Reading a nanobody interface on a LuxR-family protein

The target is a LuxR-family regulatory protein from Pontibacter, or possibly one domain of it. Its site combines helical surfaces with loops near both ends of the chain.

Target sequence: MLKNVQLLNKQECQVIAYLADGLTHEQIGKKLEWSELTVESRLEEMMRKLNMSHSYQLISWAYLEGVLK

The binder is a 124-residue nanobody (VHH), starting from: EVQLVESGGGVVQPGGSLRLSCAASGFTSDYYIDEWVRQAPGKGPEWVSSIFSKSGGTLYADSVKGRFTISRDNSKNTLYLQMNSLRPEDTALYYCARGVLTITGSEVDYEYYSSQGTLVTVSS

The predicted pose of the binder on its target:
Amino acid sequence: MLKNVQLLNKQECQVIAYLADGLTHEQIGKKLEWSELTVESRLEEMMRKLNMSHSYQLISWAYLEGVLK
Amino acid sequence: EVQLVESGGGVVQPGGSLRLSCAASGFTSDYYIDEWVRQAPGKGPEWVSSIFSKSGGTLYADSVKGRFTISRDNSKNTLYLQMNSLRPEDTALYYCARGVLTITGSEVDYEYYSSQGTLVTVSS
Repeated sequence: MLKNVQLLNKQECQVIAYLADGLTHEQIGKKLEWSELTVESRLEEMMRKLNMSHSYQLISWAYLEGVLK
Repeated sequence: EVQLVESGGGVVQPGGSLRLSCAASGFTSDYYIDEWVRQAPGKGPEWVSSIFSKSGGTLYADSVKGRFTISRDNSKNTLYLQMNSLRPEDTALYYCARGVLTITGSEVDYEYYSSQGTLVTVSS
């Protein structure tokens, strides 16, 4: 098992990090070389996978789980 | 030095149950996501379930919801998958995995470890 099938991958974790730093979706897109729409689509997918309704919950979750320091 | 060692695979009839175990050792972080992943013959790997180390929150793939239960015994550093109401399509090599993830500012530290797999065969 060497394929990348985990719940969250590194790019998704990078989106969380930038969001917590206060970057806008457009700014995150520039960092990752994604369109703003791609950033928004990936955020919605992450929230769906984690059973969340709002991006605020994603950041709170990351702090509570110790993912964010 | 880090290890994930799974056990509990075997042959079972449809409708039967099995409990998989995965013992973790050598890890130094208390912040991780434990997962079960499976790979059926001739198919790509499929995420099955995850449990978060801090909160104990669980998530399941739609294909196993209501039938499988992921859990942990922190005193034994052991991950479990209770599989009930097994079907032939659950036949697969089952892997446990641990994602150790830390985000500090903009820096992402990500380490993903997986076991060698234990075979579950559900035969009619």

Numbering is sequential along each chain and follows no antibody scheme. Mutated residues always belong to the binder, and the residues they touch to the target. Each trial is compared with the template, the best design so far. All structures and outcomes are computed, with no experimental confirmation.

Trial 1. Binder V108 rests against target C13 and Q14. Does V108F leave binding better or worse?

Prediction: Worse. The variant has no reliable pose, but a phenyl ring is probably too bulky this close to the helix.

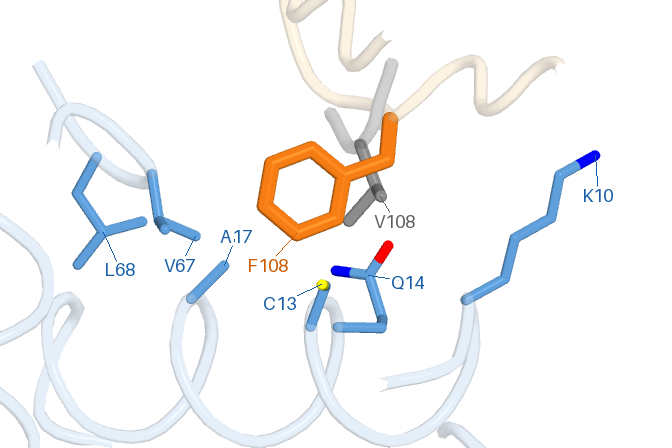
V108F, with the old side chain gray, the new one orange, and target K10, C13, Q14 and A17 blue. These views use one predicted model apiece and draw its polar contacts as dashes; the text follows the consensus of the predictions, so the two can differ.

Trial 2. F52 lies against target L7, W61 and E65, while Y110 touches Q6 and hydrogen-bonds to it and to the L8 backbone. What do F52I and Y110K do to complex formation?

Prediction: It is disfavoured. Two aromatic rings go at once and the binder's placement is uncertain, so neither loss can be singled out.

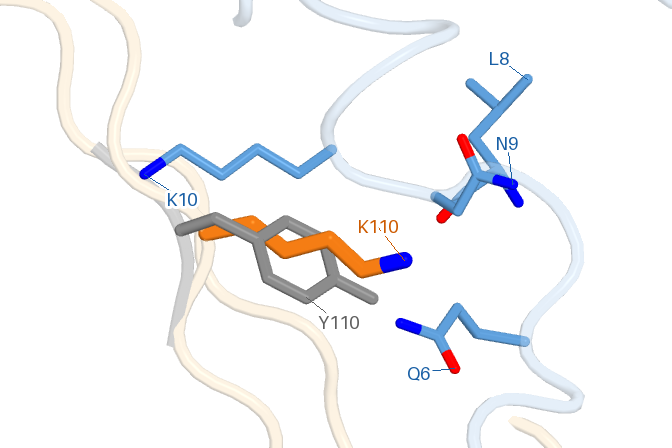
Y110K, laid onto the template's pose, near target Q6, L8, N9 and K10.

Trial 3. E35 touches target Q6 and hydrogen-bonds to the L7 backbone, and S55 bonds to E65 through both backbone and side chain. E35T with S55N: keep, cut or indifferent?

Prediction: Cut; modelled binding worsens. No dependable structure emerges, though changing either side chain's reach could break a hydrogen bond.

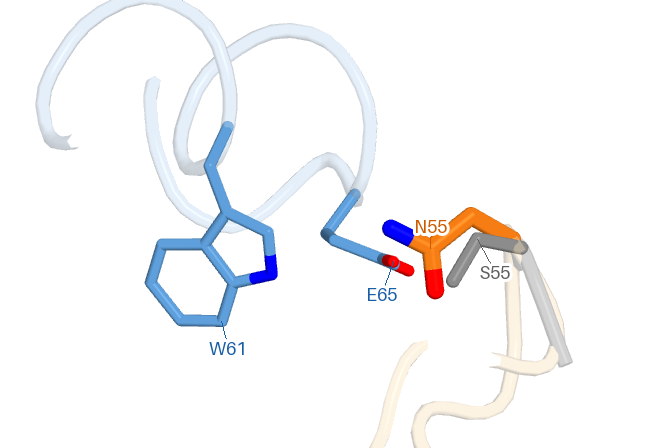
S55N, laid onto the template's pose, near target W61 and E65.

Trial 4. S106 touches target Y18 and hydrogen-bonds to D21 and, through its backbone, Q14. Y110 holds Q6 and L8. Is binding better or worse with S106L and Y110T?

Prediction: Worse. The new contacts are unclear. Leucine lacks serine's hydroxyl and threonine lacks tyrosine's reach, and either could matter.

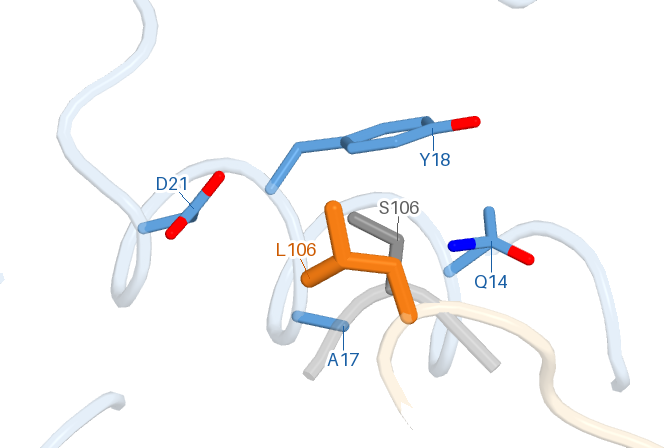
S106L beside target Q14, A17, Y18 and D21.

Trial 5. How does F52H alone, replacing the ring against target L7, W61 and E65, affect complex formation?

Prediction: It is disfavoured. The pose is unresolved, but a smaller, more polar ring plausibly suits the leucine and tryptophan less well.

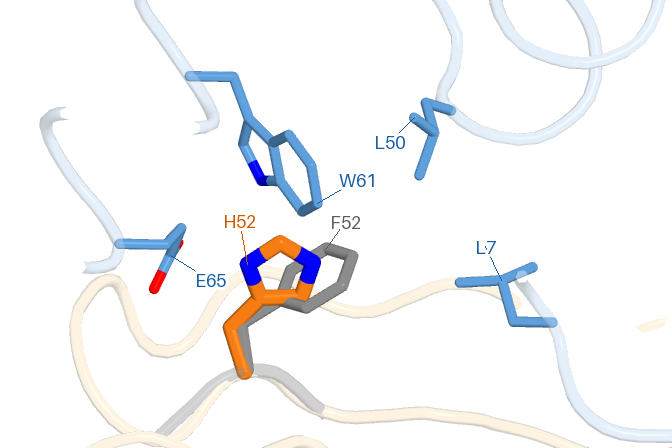
F52H, laid onto the template's pose, near target L7, L50, W61 and E65.

Trial 6. Y110K alone replaces the tyrosine bonded to target Q6 and L8. Keep, cut or indifferent?

Prediction: Cut; expected binding worsens, and no clear pose remains. Losing the ring and bringing positive charge near target K10 are possible causes.

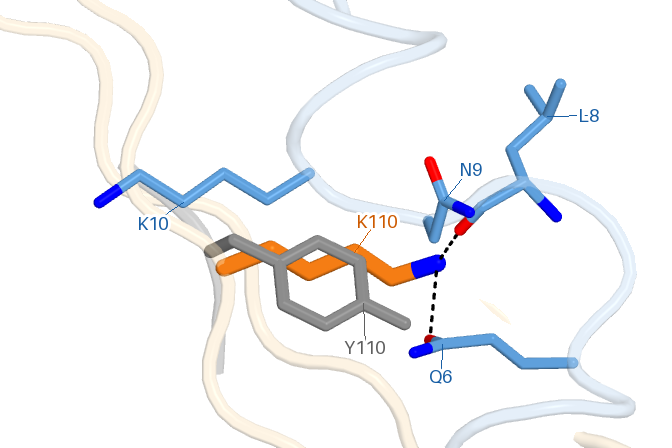
Y110K beside target Q6, L8, N9 and K10.

Trial 7. L101 touches target C13 and V67, and S106 meets Q14, Y18 and D21. With L101I and S106T, does the binder hold the target better or worse than the template does?

Prediction: Better, and both mutations enter the template. I101 keeps the same partners. T106 retains the Q14 bond and Y18 contact but now packs against D21 without a hydrogen bond, and binder Y110 gains contact with C13. Both new side chains branch near the backbone, which may steady their loop, though their contributions cannot be separated.

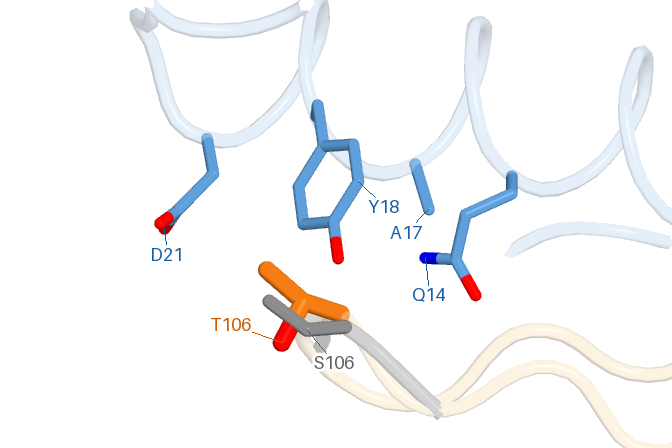
S106T beside target Q14, A17, Y18 and D21.

Trial 8. I101 now covers target C13 and V67. What does I101Q do to complex formation?

Prediction: It is strongly disfavoured. The binder cannot be placed reliably, perhaps because burying a polar amide against this nonpolar patch is costly.

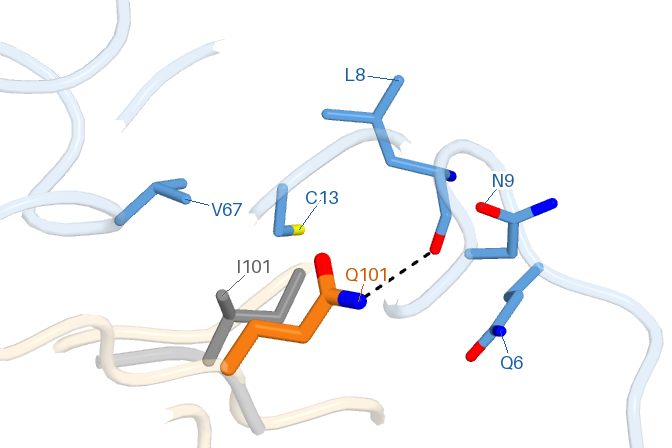
I101Q beside target L8, C13 and V67.

Trial 9. F52V changes the residue lying on target L7, W61 and E65. Keep, cut or indifferent?

Prediction: Cut; computed binding worsens greatly, leaving the pose in doubt. Valine is hydrophobic too, so this position seems also to need the ring's size or flat shape.

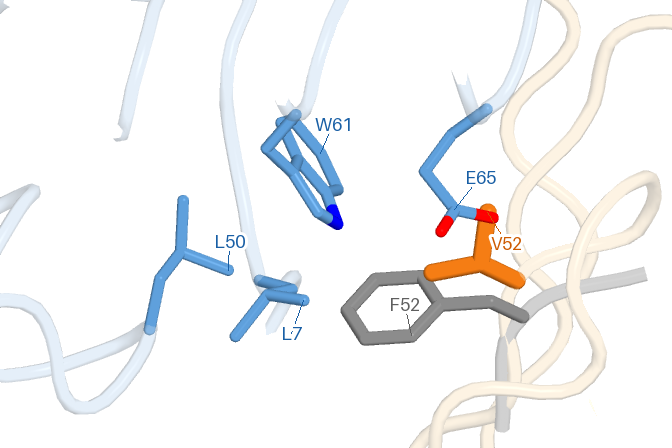
F52V beside target L7, L50, W61 and E65.

Trial 10. In the template, Y31 touches target G66 and K69. Does Y31F leave binding better or worse?

Prediction: Better, and F31 is carried forward. The ring now lies against target E65. Losing the hydroxyl may let it settle there, although the contacts do not clearly explain the gain.

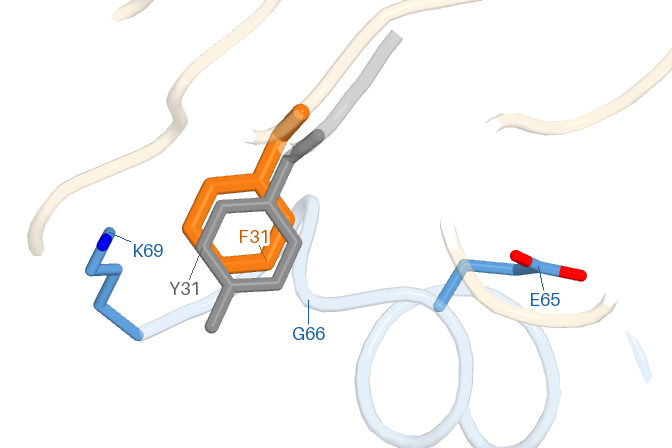
Y31F beside target E65, G66 and K69.

Trial 11. V108 currently sits among target K10, C13 and Q14. How does V108K affect complex formation?

Prediction: It is strongly disfavoured, with no trustworthy pose. Like phenylalanine, lysine may be too large here, and its charge could also repel target K10.

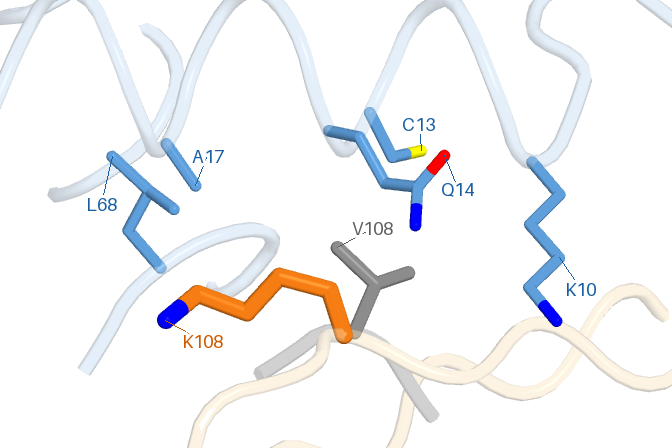
V108K beside target K10, C13, Q14 and A17.

Trial 12. L59 touches target L7 and L50, and T102 rests on K69. L59I with T102S: keep, cut or indifferent?

Prediction: Indifferent; modelled binding is about flat, so the template stays. I59 retains only L50, and S102 just grazes V67 and K69. The lost packing appears to contribute little.

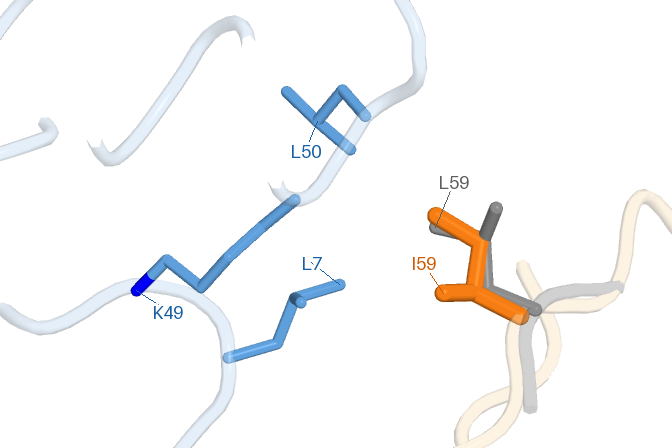
L59I beside target L7, K49 and L50.

Trial 13. E35 touches target Q6 and hydrogen-bonds to the L7 backbone. Is binding better or worse with E35W?

Prediction: Far worse. W35 packs against Q6 and L7, and binder Y110 picks up packing with Q6, but the bond to L7 disappears. The added bulk probably cannot make up for leaving a backbone group without its partner.

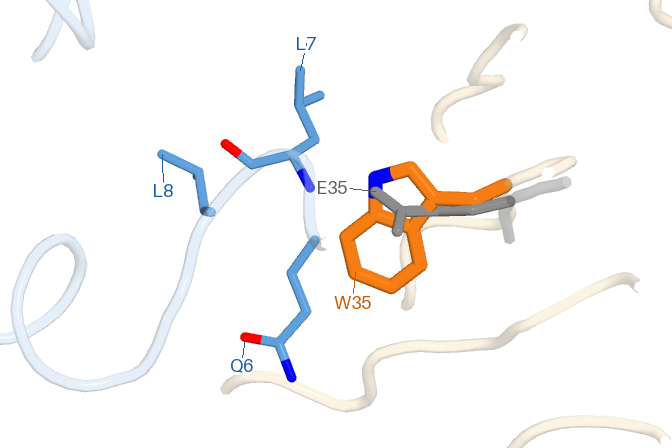
E35W beside target Q6, L7 and L8.

Trial 14. S29 and Y32 make no lasting target contact, F31 touches E65, and T102 touches K69. What do S29G, F31Y, Y32F and T102V together do to complex formation?

Prediction: It is favoured, and all four enter the template, undoing Y31F. F32 nestles against target L8, W61, E65 and V67, V102 stays on K69, and neither G29 nor Y31 holds a steady contact. Binder I33 gains contact with L7, while binder K54 loses a hydrogen bond to the L64 backbone. Burying F32 in a largely nonpolar patch is a plausible explanation, but that mutation is not isolated.

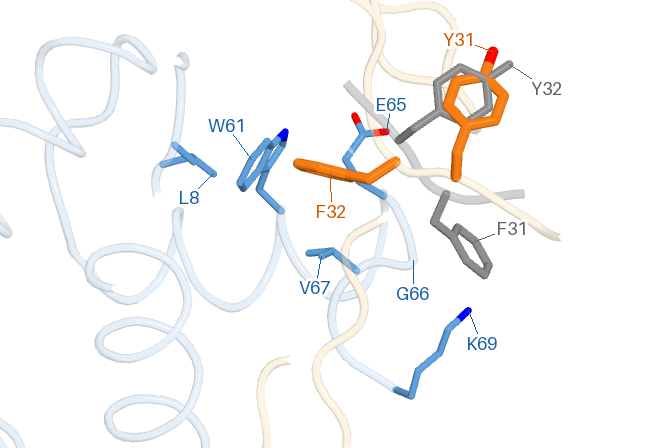
Y32F and F31Y beside target L8, W61, E65, G66, V67 and K69.

Trial 15. F52 covers target L7, W61 and E65, S55 bonds to E65, and V108 touches C13 and Q14. Y110 now lies along L8, N9, K10 and C13, still bonded to the L8 backbone. F52S, S55H, V108K and Y110N: keep, cut or indifferent?

Prediction: Cut; expected binding worsens sharply, and the arrangement is uncertain. V108K is already unfavourable alone, and removing the rings at 52 and 110 probably adds to the cost.

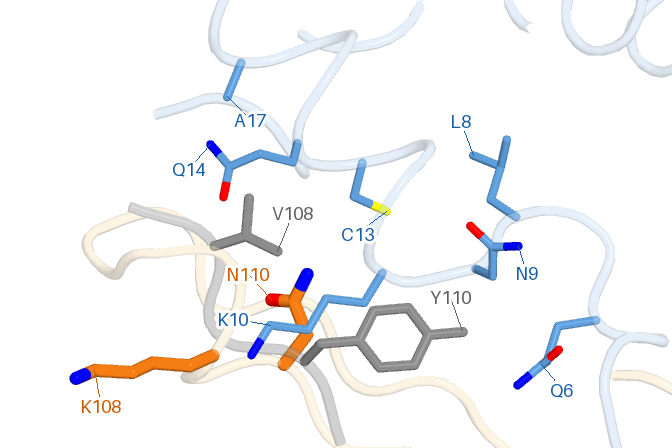
Y110N and V108K, laid onto the template's pose, near target L8, N9, K10, C13 and Q14.

Trial 16. S50 only brushes target L7, as G105 does A17, while F52 covers L7, W61 and E65 and Y110 lines L8, N9, K10 and C13. With S50G, F52W, G105A and Y110W, does the binder hold the target better or worse than the template does?

Prediction: Far worse. The larger rings may not fit, or the glycine changes may disturb the backbone. Without a dependable pose, the cause stays open.

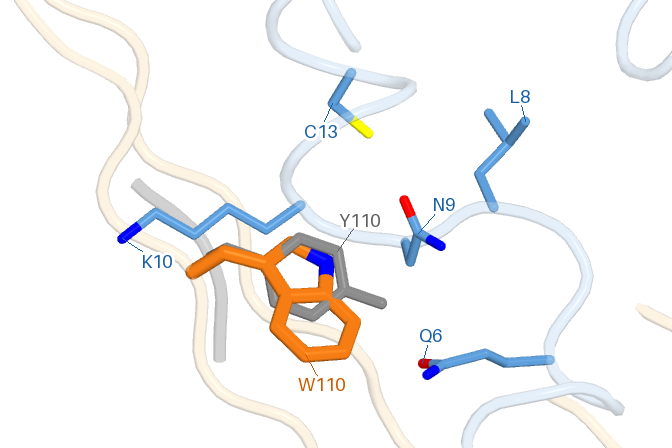
Y110W beside target Q6, L8, N9, K10 and C13.

Trial 17. L59 touches target L7 and L50, and Y110 bonds to the L8 backbone while lining L8, N9, K10 and C13. How do L59I and Y110D affect complex formation?

Prediction: It is strongly disfavoured. I59 keeps only L50 and D110 only K10. Binder F32 loses L8, W61 and E65, while binder Y31, V108 and Y112 pick up G66, K10 and K3, respectively. Since L59I is tolerated alongside T102S, the likelier cause is losing tyrosine's ring and hydrogen bond.

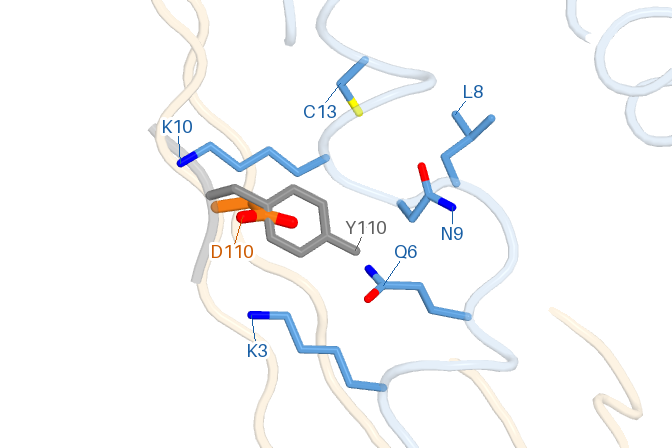
Y110D beside target L8, N9, K10 and C13.

Trial 18. I101 rests on target C13 and V67, and Y110 on L8, N9, K10 and C13. I101L with Y110K: keep, cut or indifferent?

Prediction: Cut; computed binding worsens greatly. L101 keeps both partners, and K110 hydrogen-bonds to Q6 and the L8 backbone while touching K10 and C13. However, it no longer packs against L8 or N9, binder F32 loses L8 and E65, and binder I103 loses C13. As Y110K also fares worse alone, hydrogen bonds seem no substitute for the ring, though I101L may share the cost.

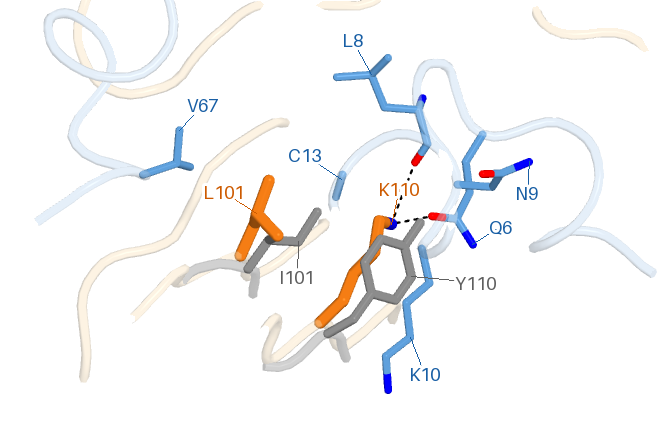
Y110K and I101L beside target Q6, L8, N9, K10, C13 and V67.

Trial 19. S55 hydrogen-bonds to target E65 through backbone and side chain. Does S55I leave binding better or worse?

Prediction: Far worse. I55 keeps the backbone bond and touches L64 and E65, but the side-chain bond is gone. Binder F32 loses L8, W61 and E65, while binder Y31 gains E65 and V67 and binder F52 gains L50. The small hydroxyl probably helps hold the target's glutamate where the neighbouring ring can pack well.

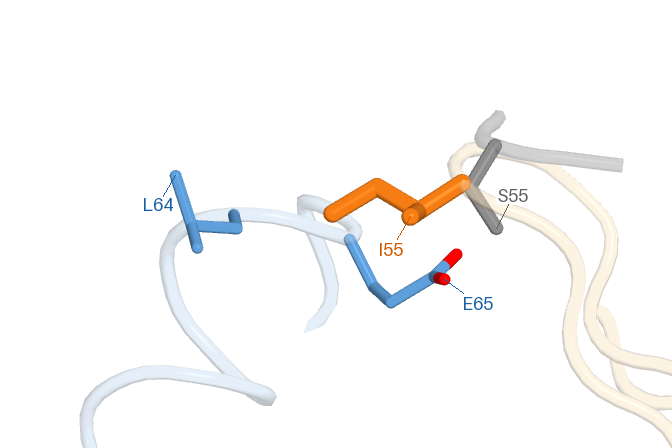
S55I beside target L64 and E65.

The best design overall is the template from trial 14, which carries S29G, Y32F, L101I, T102V and S106T relative to the start. It is predicted to bind far better than the start, with a confidently modelled interface.

Final sequence: EVQLVESGGGVVQPGGSLRLSCAASGFTGDYFIDEWVRQAPGKGPEWVSSIFSKSGGTLYADSVKGRFTISRDNSKNTLYLQMNSLRPEDTALYYCARGVIVITGTEVDYEYYSSQGTLVTVSS

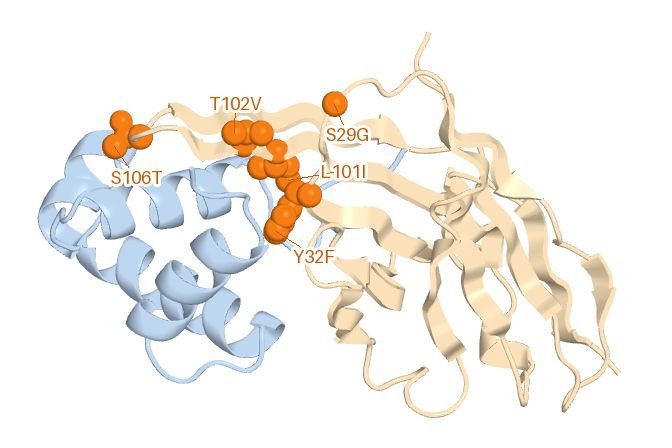
The final complex, with the target pale blue, the binder pale orange, and side chains that differ from the start as orange spheres.

For this target, the predictions favour closely fitted nonpolar packing. Phenylalanines at binder 32 and 52 cover the patch around target L7, L8, W61 and E65. Isoleucines at 101 and 103 and a compact valine at 108 cover the surface around target C13. Binder I103 also pairs its backbone with target V67 and K69, although no trial varies it.

They also favour well-placed hydrogen bonds: from binder Y110 to the target's L8 backbone, with the ring packed alongside; from binder E35 to the L7 backbone; and from binder S55 to E65. Threonine fits at binder 106, beside target Y18 and D21, and positions 59 and 102 appear to tolerate conservative changes.

The predictions argue against smaller or more polar side chains at binder 52, a polar one at 101, bulk or positive charge at 108, replacing the tyrosine at 110, and trading the hydrogen bonds at 35 or 55 for hydrophobic bulk.